# Nanobody substitutions against a mycobacterial heavy metal transport/detoxification protein

The target, a heavy metal transport/detoxification protein from Mycobacteriaceae: MPRPASTRHQQEPEEPTLAPYPRGVYLDVRIPGRGTTESEDGSSVMSTITYAVTGMTCGHCELSVREEVSGVAGVQDVEVSATAGTLIVTSSGPVDDAQILRAVDEAGYSAVRVV

The starting nanobody, numbered sequentially along its chain: QVQLVESGGGPVEAGGSLRLSCAASGRTDDIFLMAWFRQAPGKEREFLSVLLWANGAASIADSVKGRFTMSRDPAKITVYLQMNGLKPEDTAVYYCAAIDKSAGKFSLEPEGFDDWGQGTQVTVSS

Backbone model:
């Protein structure tokens, strides 16, 4: 059937690359189709997902969460705020919520996705 | 330590809308998450939505996405559940619940919530 599109293997096979993930809910950015030129169609260029996390009261808590979540496939940037109780994950493709929640659990905390 | 009082329930016809309110009092500066659940007769409590108190960001369960939305009024320390397109299967007691700020882990299962309201009945007639 279909053969793999001629994908350019740029890299070390050991490093997993981004896997295709569903997009976020930011539907409006796609509707105009105007994303053609400023295709940064914001959300499509990168997906930003916010999670609620609490209990990060120690000096190493943010670092631990950041380290574990950064190891999840597809994650490009991680912002953690103990004060706001937020974890913001930026990716250029879809990221599995379950993997994020598990990574936070490994760091000793819990998370739930919000908008 | 947070007291929660739901209101706004009642009878409504299918296709109708209702807005539930949940006012919080007591140690409200400890609130981390607020949530809505419902429980139909003979069933377990069902998670409907959760809201991060700090900024109002919310998430809605897939089963009611598109019909229900959750929001807050920080000045009144109140969360709302706007329910549109109501159906007879939405008939249930609706509960407000809260998780306070704490160290470590939390769960969105009913057992993971620290405070609960007494519930408000919603009855959707066909």

All structures and effects on binding described here are computed by structure prediction, not measured in a laboratory.

## Design 1

What does changing the nanobody's Lys105 to Tyr in CDR3 do?

Prediction: The substitution is expected to reduce affinity. Lys105 forms a salt bridge with target Asp105 and rests against target Gly108 and Tyr109. The variant cannot be placed reliably, perhaps because neutral tyrosine forfeits the charge pairing.

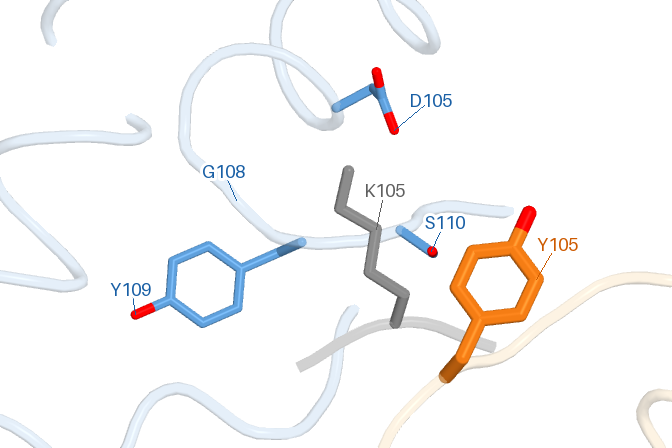
Lys105 to Tyr, overlaid on the earlier pose near target Asp105 and Tyr109, with the old side chain gray, the new one orange and target residues blue. Here and below, any dashes link polar atoms that lie close in one sampled model; the discussion ignores those that don't recur across predictions.

## Design 2

How does Leu108 to Tyr, also in CDR3, compare with the starting design?

Prediction: It comes out behind in the prediction. Leucine sits against target Val112, a natural hydrophobic pairing. Tyrosine leaves the binding mode uncertain; its rigid, polar-tipped ring may fit less well.

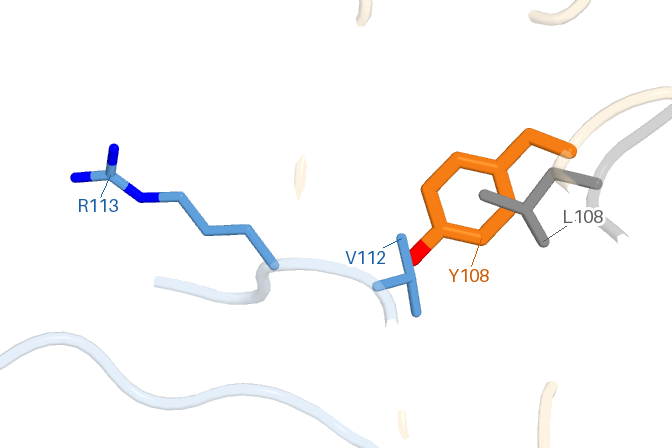
Leu108 to Tyr, overlaid on the earlier pose beside target Val112 and Arg113.

## Design 3

What follows from combining Leu33 to Val in CDR1 with Leu52 to Met in CDR2?

Prediction: The pair is predicted to weaken binding. Leu52 lies against target Ala52, while Leu33 only grazes target Ala52 and Val112. Both replacements stay hydrophobic, so shape may matter, but no dependable pose emerges and neither can be singled out.

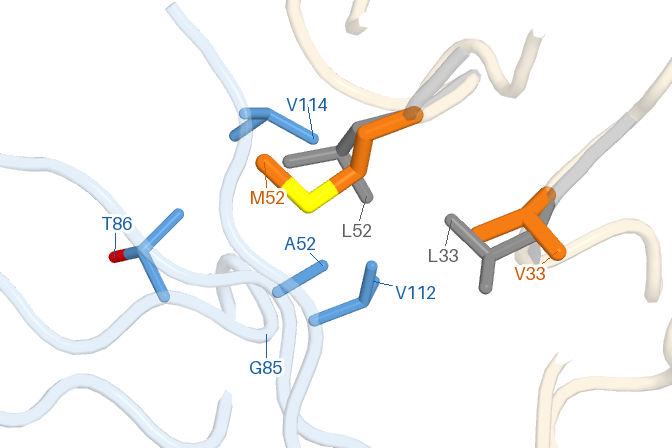
Leu33 to Val and Leu52 to Met, overlaid on the earlier pose near target Ala52, Thr86 and Val112.

## Design 4

What is the effect of Phe32 to Tyr in CDR1?

Prediction: The result is a predicted loss. Phe32 covers Ala52, Val53 and Thr54 on a target strand. The variant's placement is doubtful, and the site may have little room for an added hydroxyl.

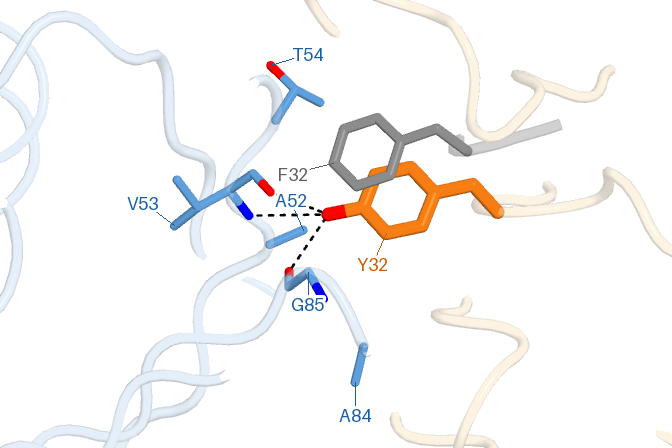
Phe32 to Tyr beside target Ala52, Val53 and Thr54.

## Design 5

How does the nanobody respond to Phe106 to Gln in CDR3?

Prediction: This is predicted to impair binding. Phe106 lies across target Thr54, Ser110, Ala111 and Val112, and its backbone hydrogen-bonds to that serine. Glutamine yields no trustworthy pose, plausibly because a polar amide replaces nonpolar packing poorly.

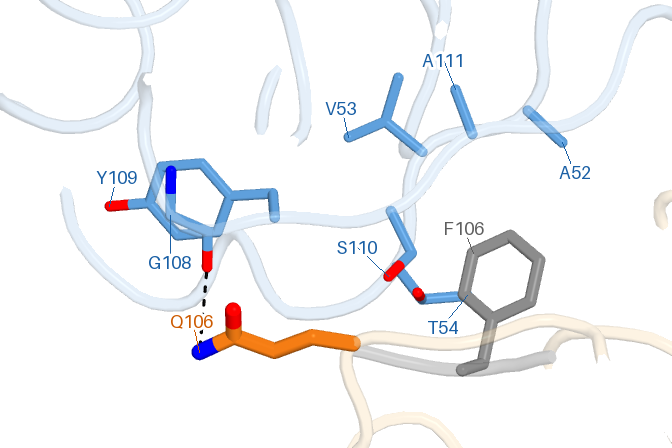
Phe106 to Gln near target Thr54, Ser110 and Ala111.

## Design 6

What happens with Ala58 to Val in CDR2 plus Gly104 to Ser in CDR3?

Prediction: Together they are expected to reduce affinity. Ala58 only brushes target Val114 and Val115, and Gly104 skims target Thr54, Gly55 and Gly108 through Ser110. With the variant's pose unresolved, these light contacts do not reveal which substitution is responsible.

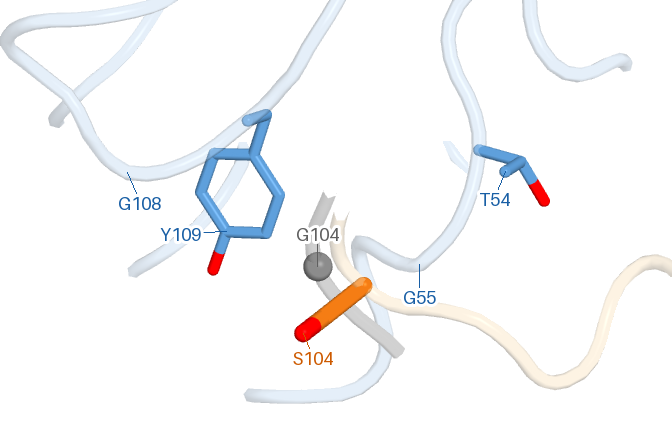
Gly104 to Ser, overlaid on the earlier pose near target Thr54, Gly55, Gly108 and Tyr109.

## Design 7

And Gly104 to Ala on its own?

Prediction: This design comes out behind in the prediction, with no reliable placement. In the starting pose, a methyl group might crowd target Gly108 and Tyr109 or restrict the nanobody's loop, though glycine's faint contacts establish neither explanation.

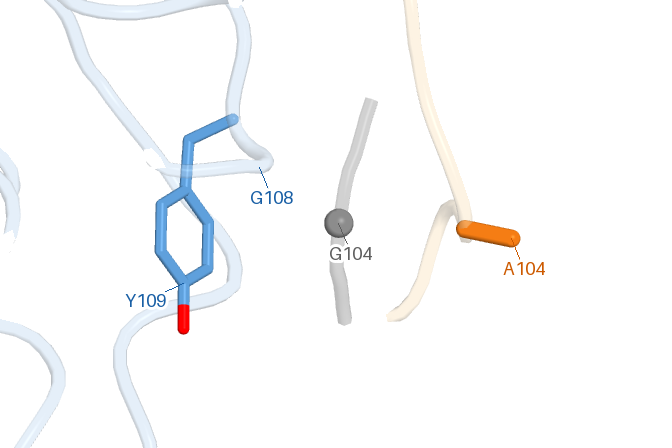
Gly104 to Ala, overlaid on the earlier pose beside target Gly108 and Tyr109.

## Design 8

What does Phe106 to Val do?

Prediction: It is predicted to strengthen binding. Valine keeps the packing on target Thr54, Ser110, Ala111 and Val112, along with the backbone hydrogen bond. Given glutamine's result, the site seems to prefer a compact hydrophobic group.

The nanobody also shifts. Phe32 reaches target Gly85, Leu33 settles on target Ala52, and Leu52 moves from that alanine to target Thr86. Lys105 gives up its salt bridge and its contact with target Gly108, so that charge pair appears dispensable in this pose. Val106 is carried forward in the best design so far.

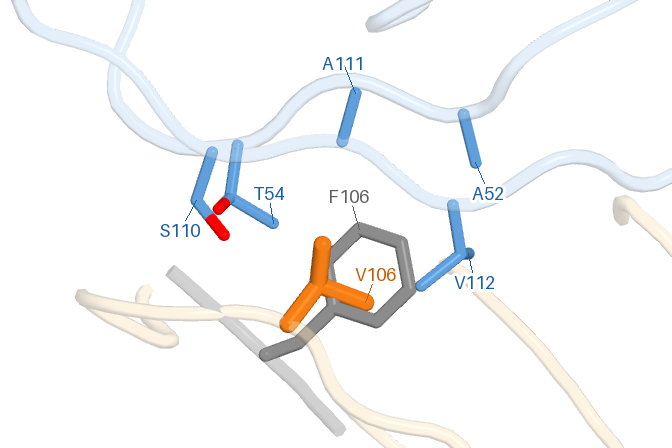
Phe106 to Val near target Thr54, Ser110, Ala111 and Val112, with the old binder overlaid on the new pose.

## Design 9

How do Ala58 to Tyr and Ser59 to Tyr, neighbors in CDR2, fare together?

Prediction: They bring a large predicted loss. Ser59 now rests on target Val29 and hydrogen-bonds to the backbone of target Val114, while Ala58 grazes target Val115. The variant has no dependable pose. The rings may crowd the site or disrupt that bond, but their effects cannot be separated.

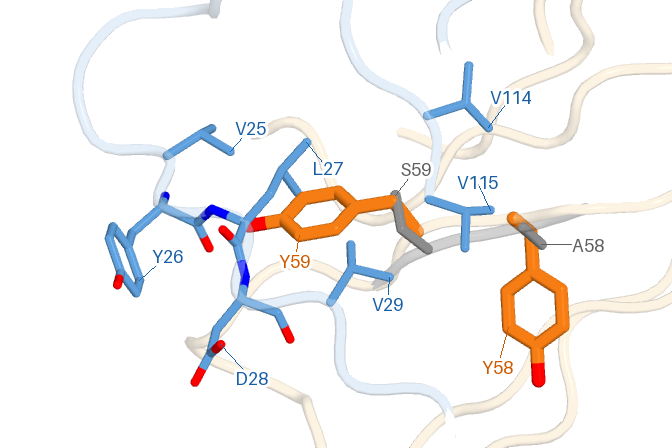
Ala58 to Tyr and Ser59 to Tyr, overlaid on the earlier pose near target Val29, Val114 and Val115.

## Design 10

What about Ser59 to Val with Ser107 to Met in CDR3?

Prediction: The combination is expected to reduce affinity sharply, and its placement is uncertain. Valine lacks the hydroxyl for Ser59's bond to target Val114, a possible cause. Ser107 only brushes target Val112, but methionine there could also contribute.

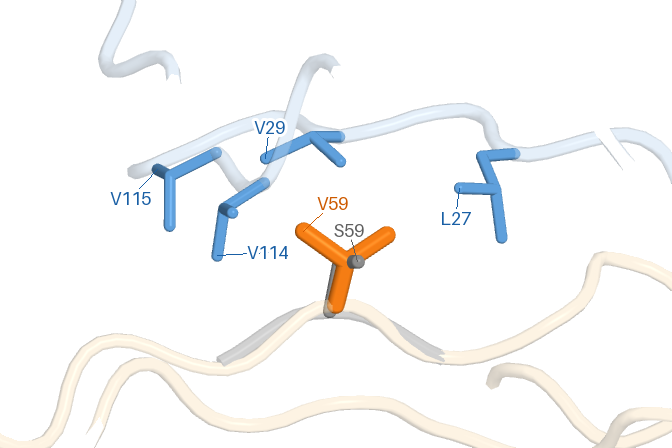
Ser59 to Val, overlaid on the earlier pose near target Val29, Val114 and Val115.

## Design 11

What is the outcome of Leu52 to Tyr?

Prediction: It comes out far behind in the prediction. Leu52 sits against target Thr86, and tyrosine gives no reliable pose. As with the earlier methionine-containing design, a longer side chain may fit less well than branched leucine.

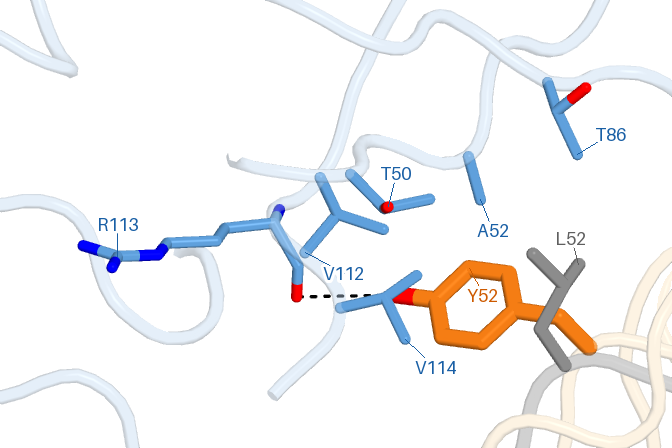
Leu52 to Tyr near target Ala52, Thr86 and Val114.

## Design 12

What results from Ala54 to Ser in CDR2 together with Gly104 to Ser?

Prediction: The pair is predicted to improve binding. Ser54 retains alanine's packing on target Ala84 and adds a hydrogen bond to that residue's backbone. Ser104, like glycine in this pose, only skims target Thr54 and Ser110. The new bond is a plausible explanation, although neither substitution is isolated. Ser104 also appeared in Design 6, but with a different partner and before the pose shifted. Both serines join Val106 in the best design so far.

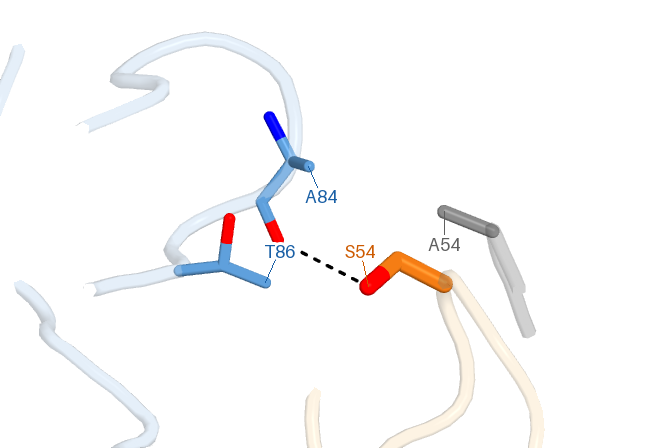
Ala54 to Ser beside target Ala84 and Thr86.

## Design 13

How does Leu108 to Ser affect this nanobody?

Prediction: It is predicted to weaken binding greatly. Leu108 here contacts target Tyr21, Pro22 and Val112 and shares a backbone hydrogen bond with target Pro20. Serine keeps only a faint touch on that valine. As the pose shifts, nanobody Phe47 leaves target Pro22 and Val25, and Ser54 loses its hydrogen bond. With tyrosine also disfavored, the position seems to need a medium-sized aliphatic side chain.

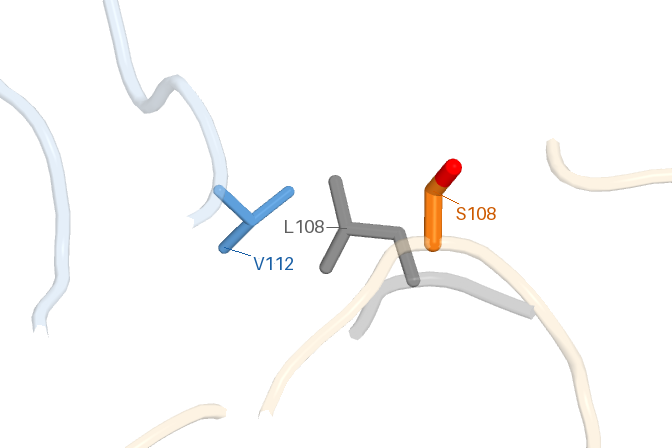
Leu108 to Ser beside target Val112, with the old binder overlaid on the new pose.

## Design 14

What do Ser104 to Asn and Gly112 to Gln, both in CDR3, do together?

Prediction: Predicted binding is essentially unchanged. Asn104 grazes target Thr54 and Ser110 just as serine does, and nanobody position 112 has no consistent contact either way. The pose moves and Phe47 leaves target Pro22 and Val25, suggesting those contacts matter little. Neither substitution is kept.

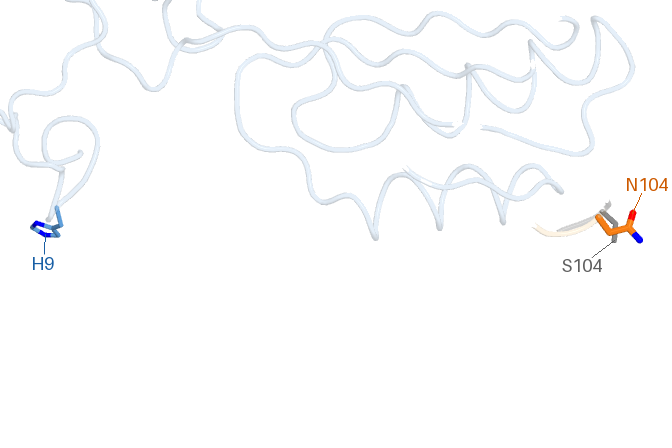
Ser104 to Asn, shown with target His9.

## Design 15

What happens when Ser59 to Leu accompanies Glu111 to Asn in CDR3?

Prediction: A predicted loss follows. The pose shifts, and leucine trades the hydrogen bond to target Val114 for glancing contacts with target Tyr21, Arg113 and Val114. Nanobody position 111 has no stable partner before or after. Every design replacing Ser59 falls behind, which points to its hydroxyl, though each includes another substitution.

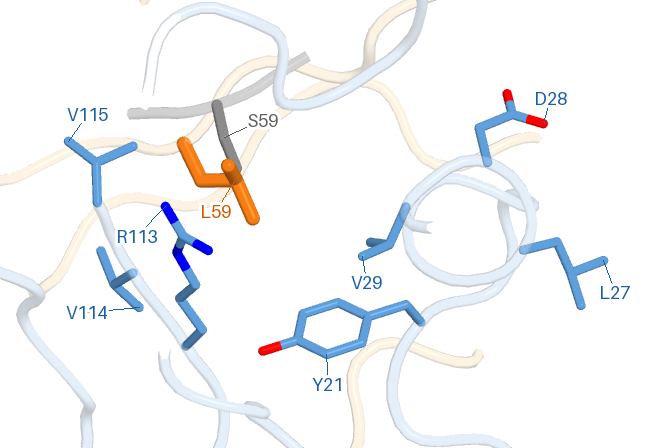
Ser59 to Leu near target Tyr21, Arg113 and Val114.

## Design 16

What does Phe32 to Leu do?

Prediction: It gives a large predicted gain. Leucine keeps the contacts with target Ala52, Thr54 and Gly85 but drops target Val53. In the shifted pose, Lys101 hydrogen-bonds to the backbones of target Gly55 and Thr83, and Ala103 meets target Thr54. Phe47's contact with target Pro22 and Ser54's hydrogen bond are lost.

Since larger tyrosine was disfavored, the smaller side chain probably lets CDR3 seat better. Leu32 is carried forward in the best design so far.

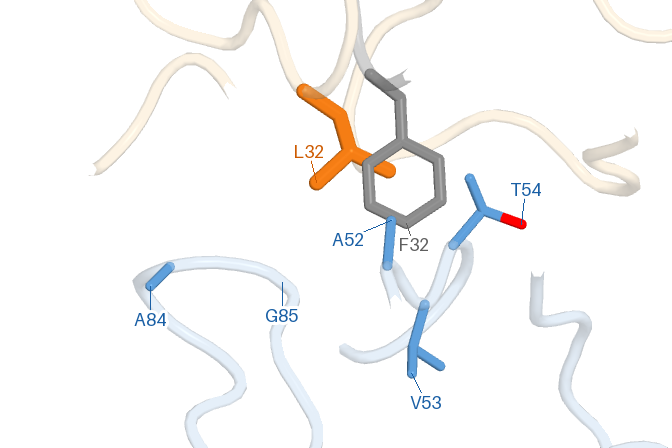
Phe32 to Leu beside target Ala52, Val53, Thr54 and Gly85.

## Design 17

How does Lys101 to Tyr in CDR3 compare?

Prediction: It is predicted to impair binding severely. The pose shifts, and although the backbone bond to target Gly55 survives, the hydrogen bond to target Thr83 and the packing on target Ala84 disappear. Lysine's flexible chain and terminal amine probably reach that loop in a way a rigid ring cannot.

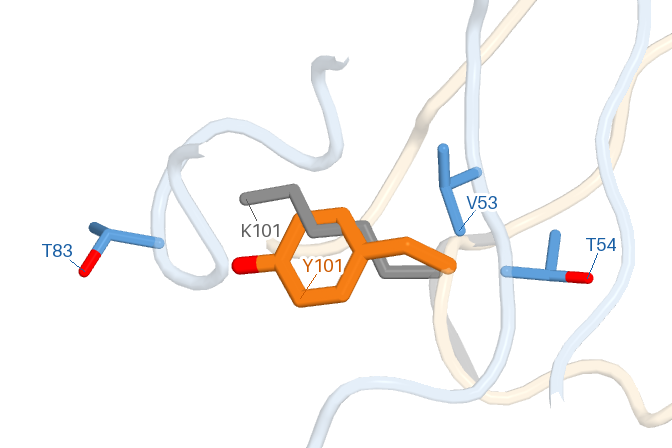
Lys101 to Tyr near target Thr54 and Thr83, with the old binder overlaid on the new pose.

## Design 18

What is the effect of Ser102 to Asn in CDR3?

Prediction: The designs come out about level in the prediction. Serine only brushes target Gly55, and asparagine adds an equally light touch on target Thr57. Phe47 regains target Pro22 as the pose shifts, without evident benefit. Ser102 stays.

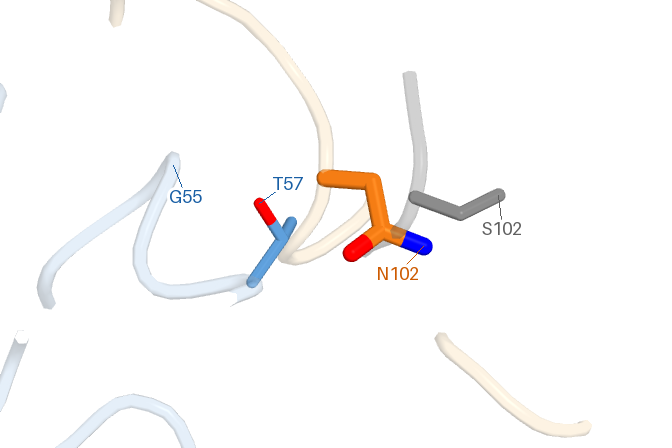
Ser102 to Asn beside target Gly55 and Thr57.

## What this target wants from a binder

Design 16 is the best overall, combining Phe32 to Leu, Ala54 to Ser, Gly104 to Ser and Phe106 to Val. It has a confidently modelled interface and is predicted to bind far more strongly than the starting nanobody.

Its sequence: QVQLVESGGGPVEAGGSLRLSCAASGRTDDILLMAWFRQAPGKEREFLSVLLWSNGAASIADSVKGRFTMSRDPAKITVYLQMNGLKPEDTAVYYCAAIDKSASKVSLEPEGFDDWGQGTQVTVSS

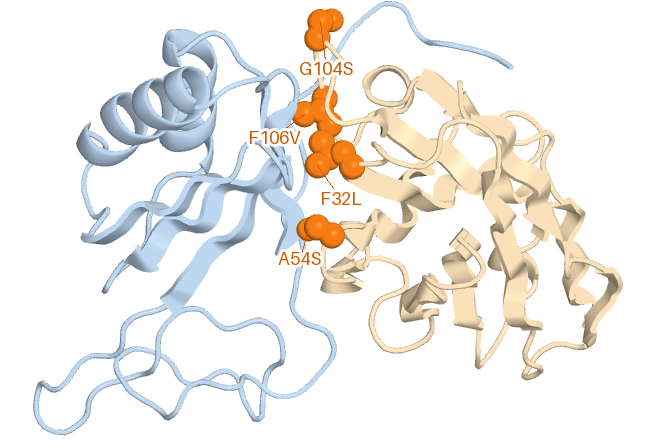
The final complex, with the target pale blue, the nanobody pale orange and side chains that differ from the start as orange spheres.

The predictions favor branched aliphatic side chains against the target's strands: Leu32 on target Ala52 and Thr54, Leu52 on target Thr86, Val106 on target Thr54 and Ser110 through Val112, and Leu108 on target Val112. Leu33 and Ala57 extend the packing to target Ala52 and Val115, respectively.

They also favor hydrogen bonds around this patch. Lys101 reaches the backbones of target Gly55 and Thr83, and the small Ser59 appears suited to the backbone of target Val114. The backbones of Ala103 and Val106 bond to target Thr54 and Ser110. In the final model, Glu109 forms a salt bridge with target Arg8 and Glu111 lies along target Pro4, Ser6 and Thr7, but no substitution tests those contacts.

The predictions disfavor extra aromatic bulk, as every design introducing tyrosine falls behind. They also argue against polar replacements at nanobody positions 106 and 108, and against giving up Lys101 or, less certainly, Ser59.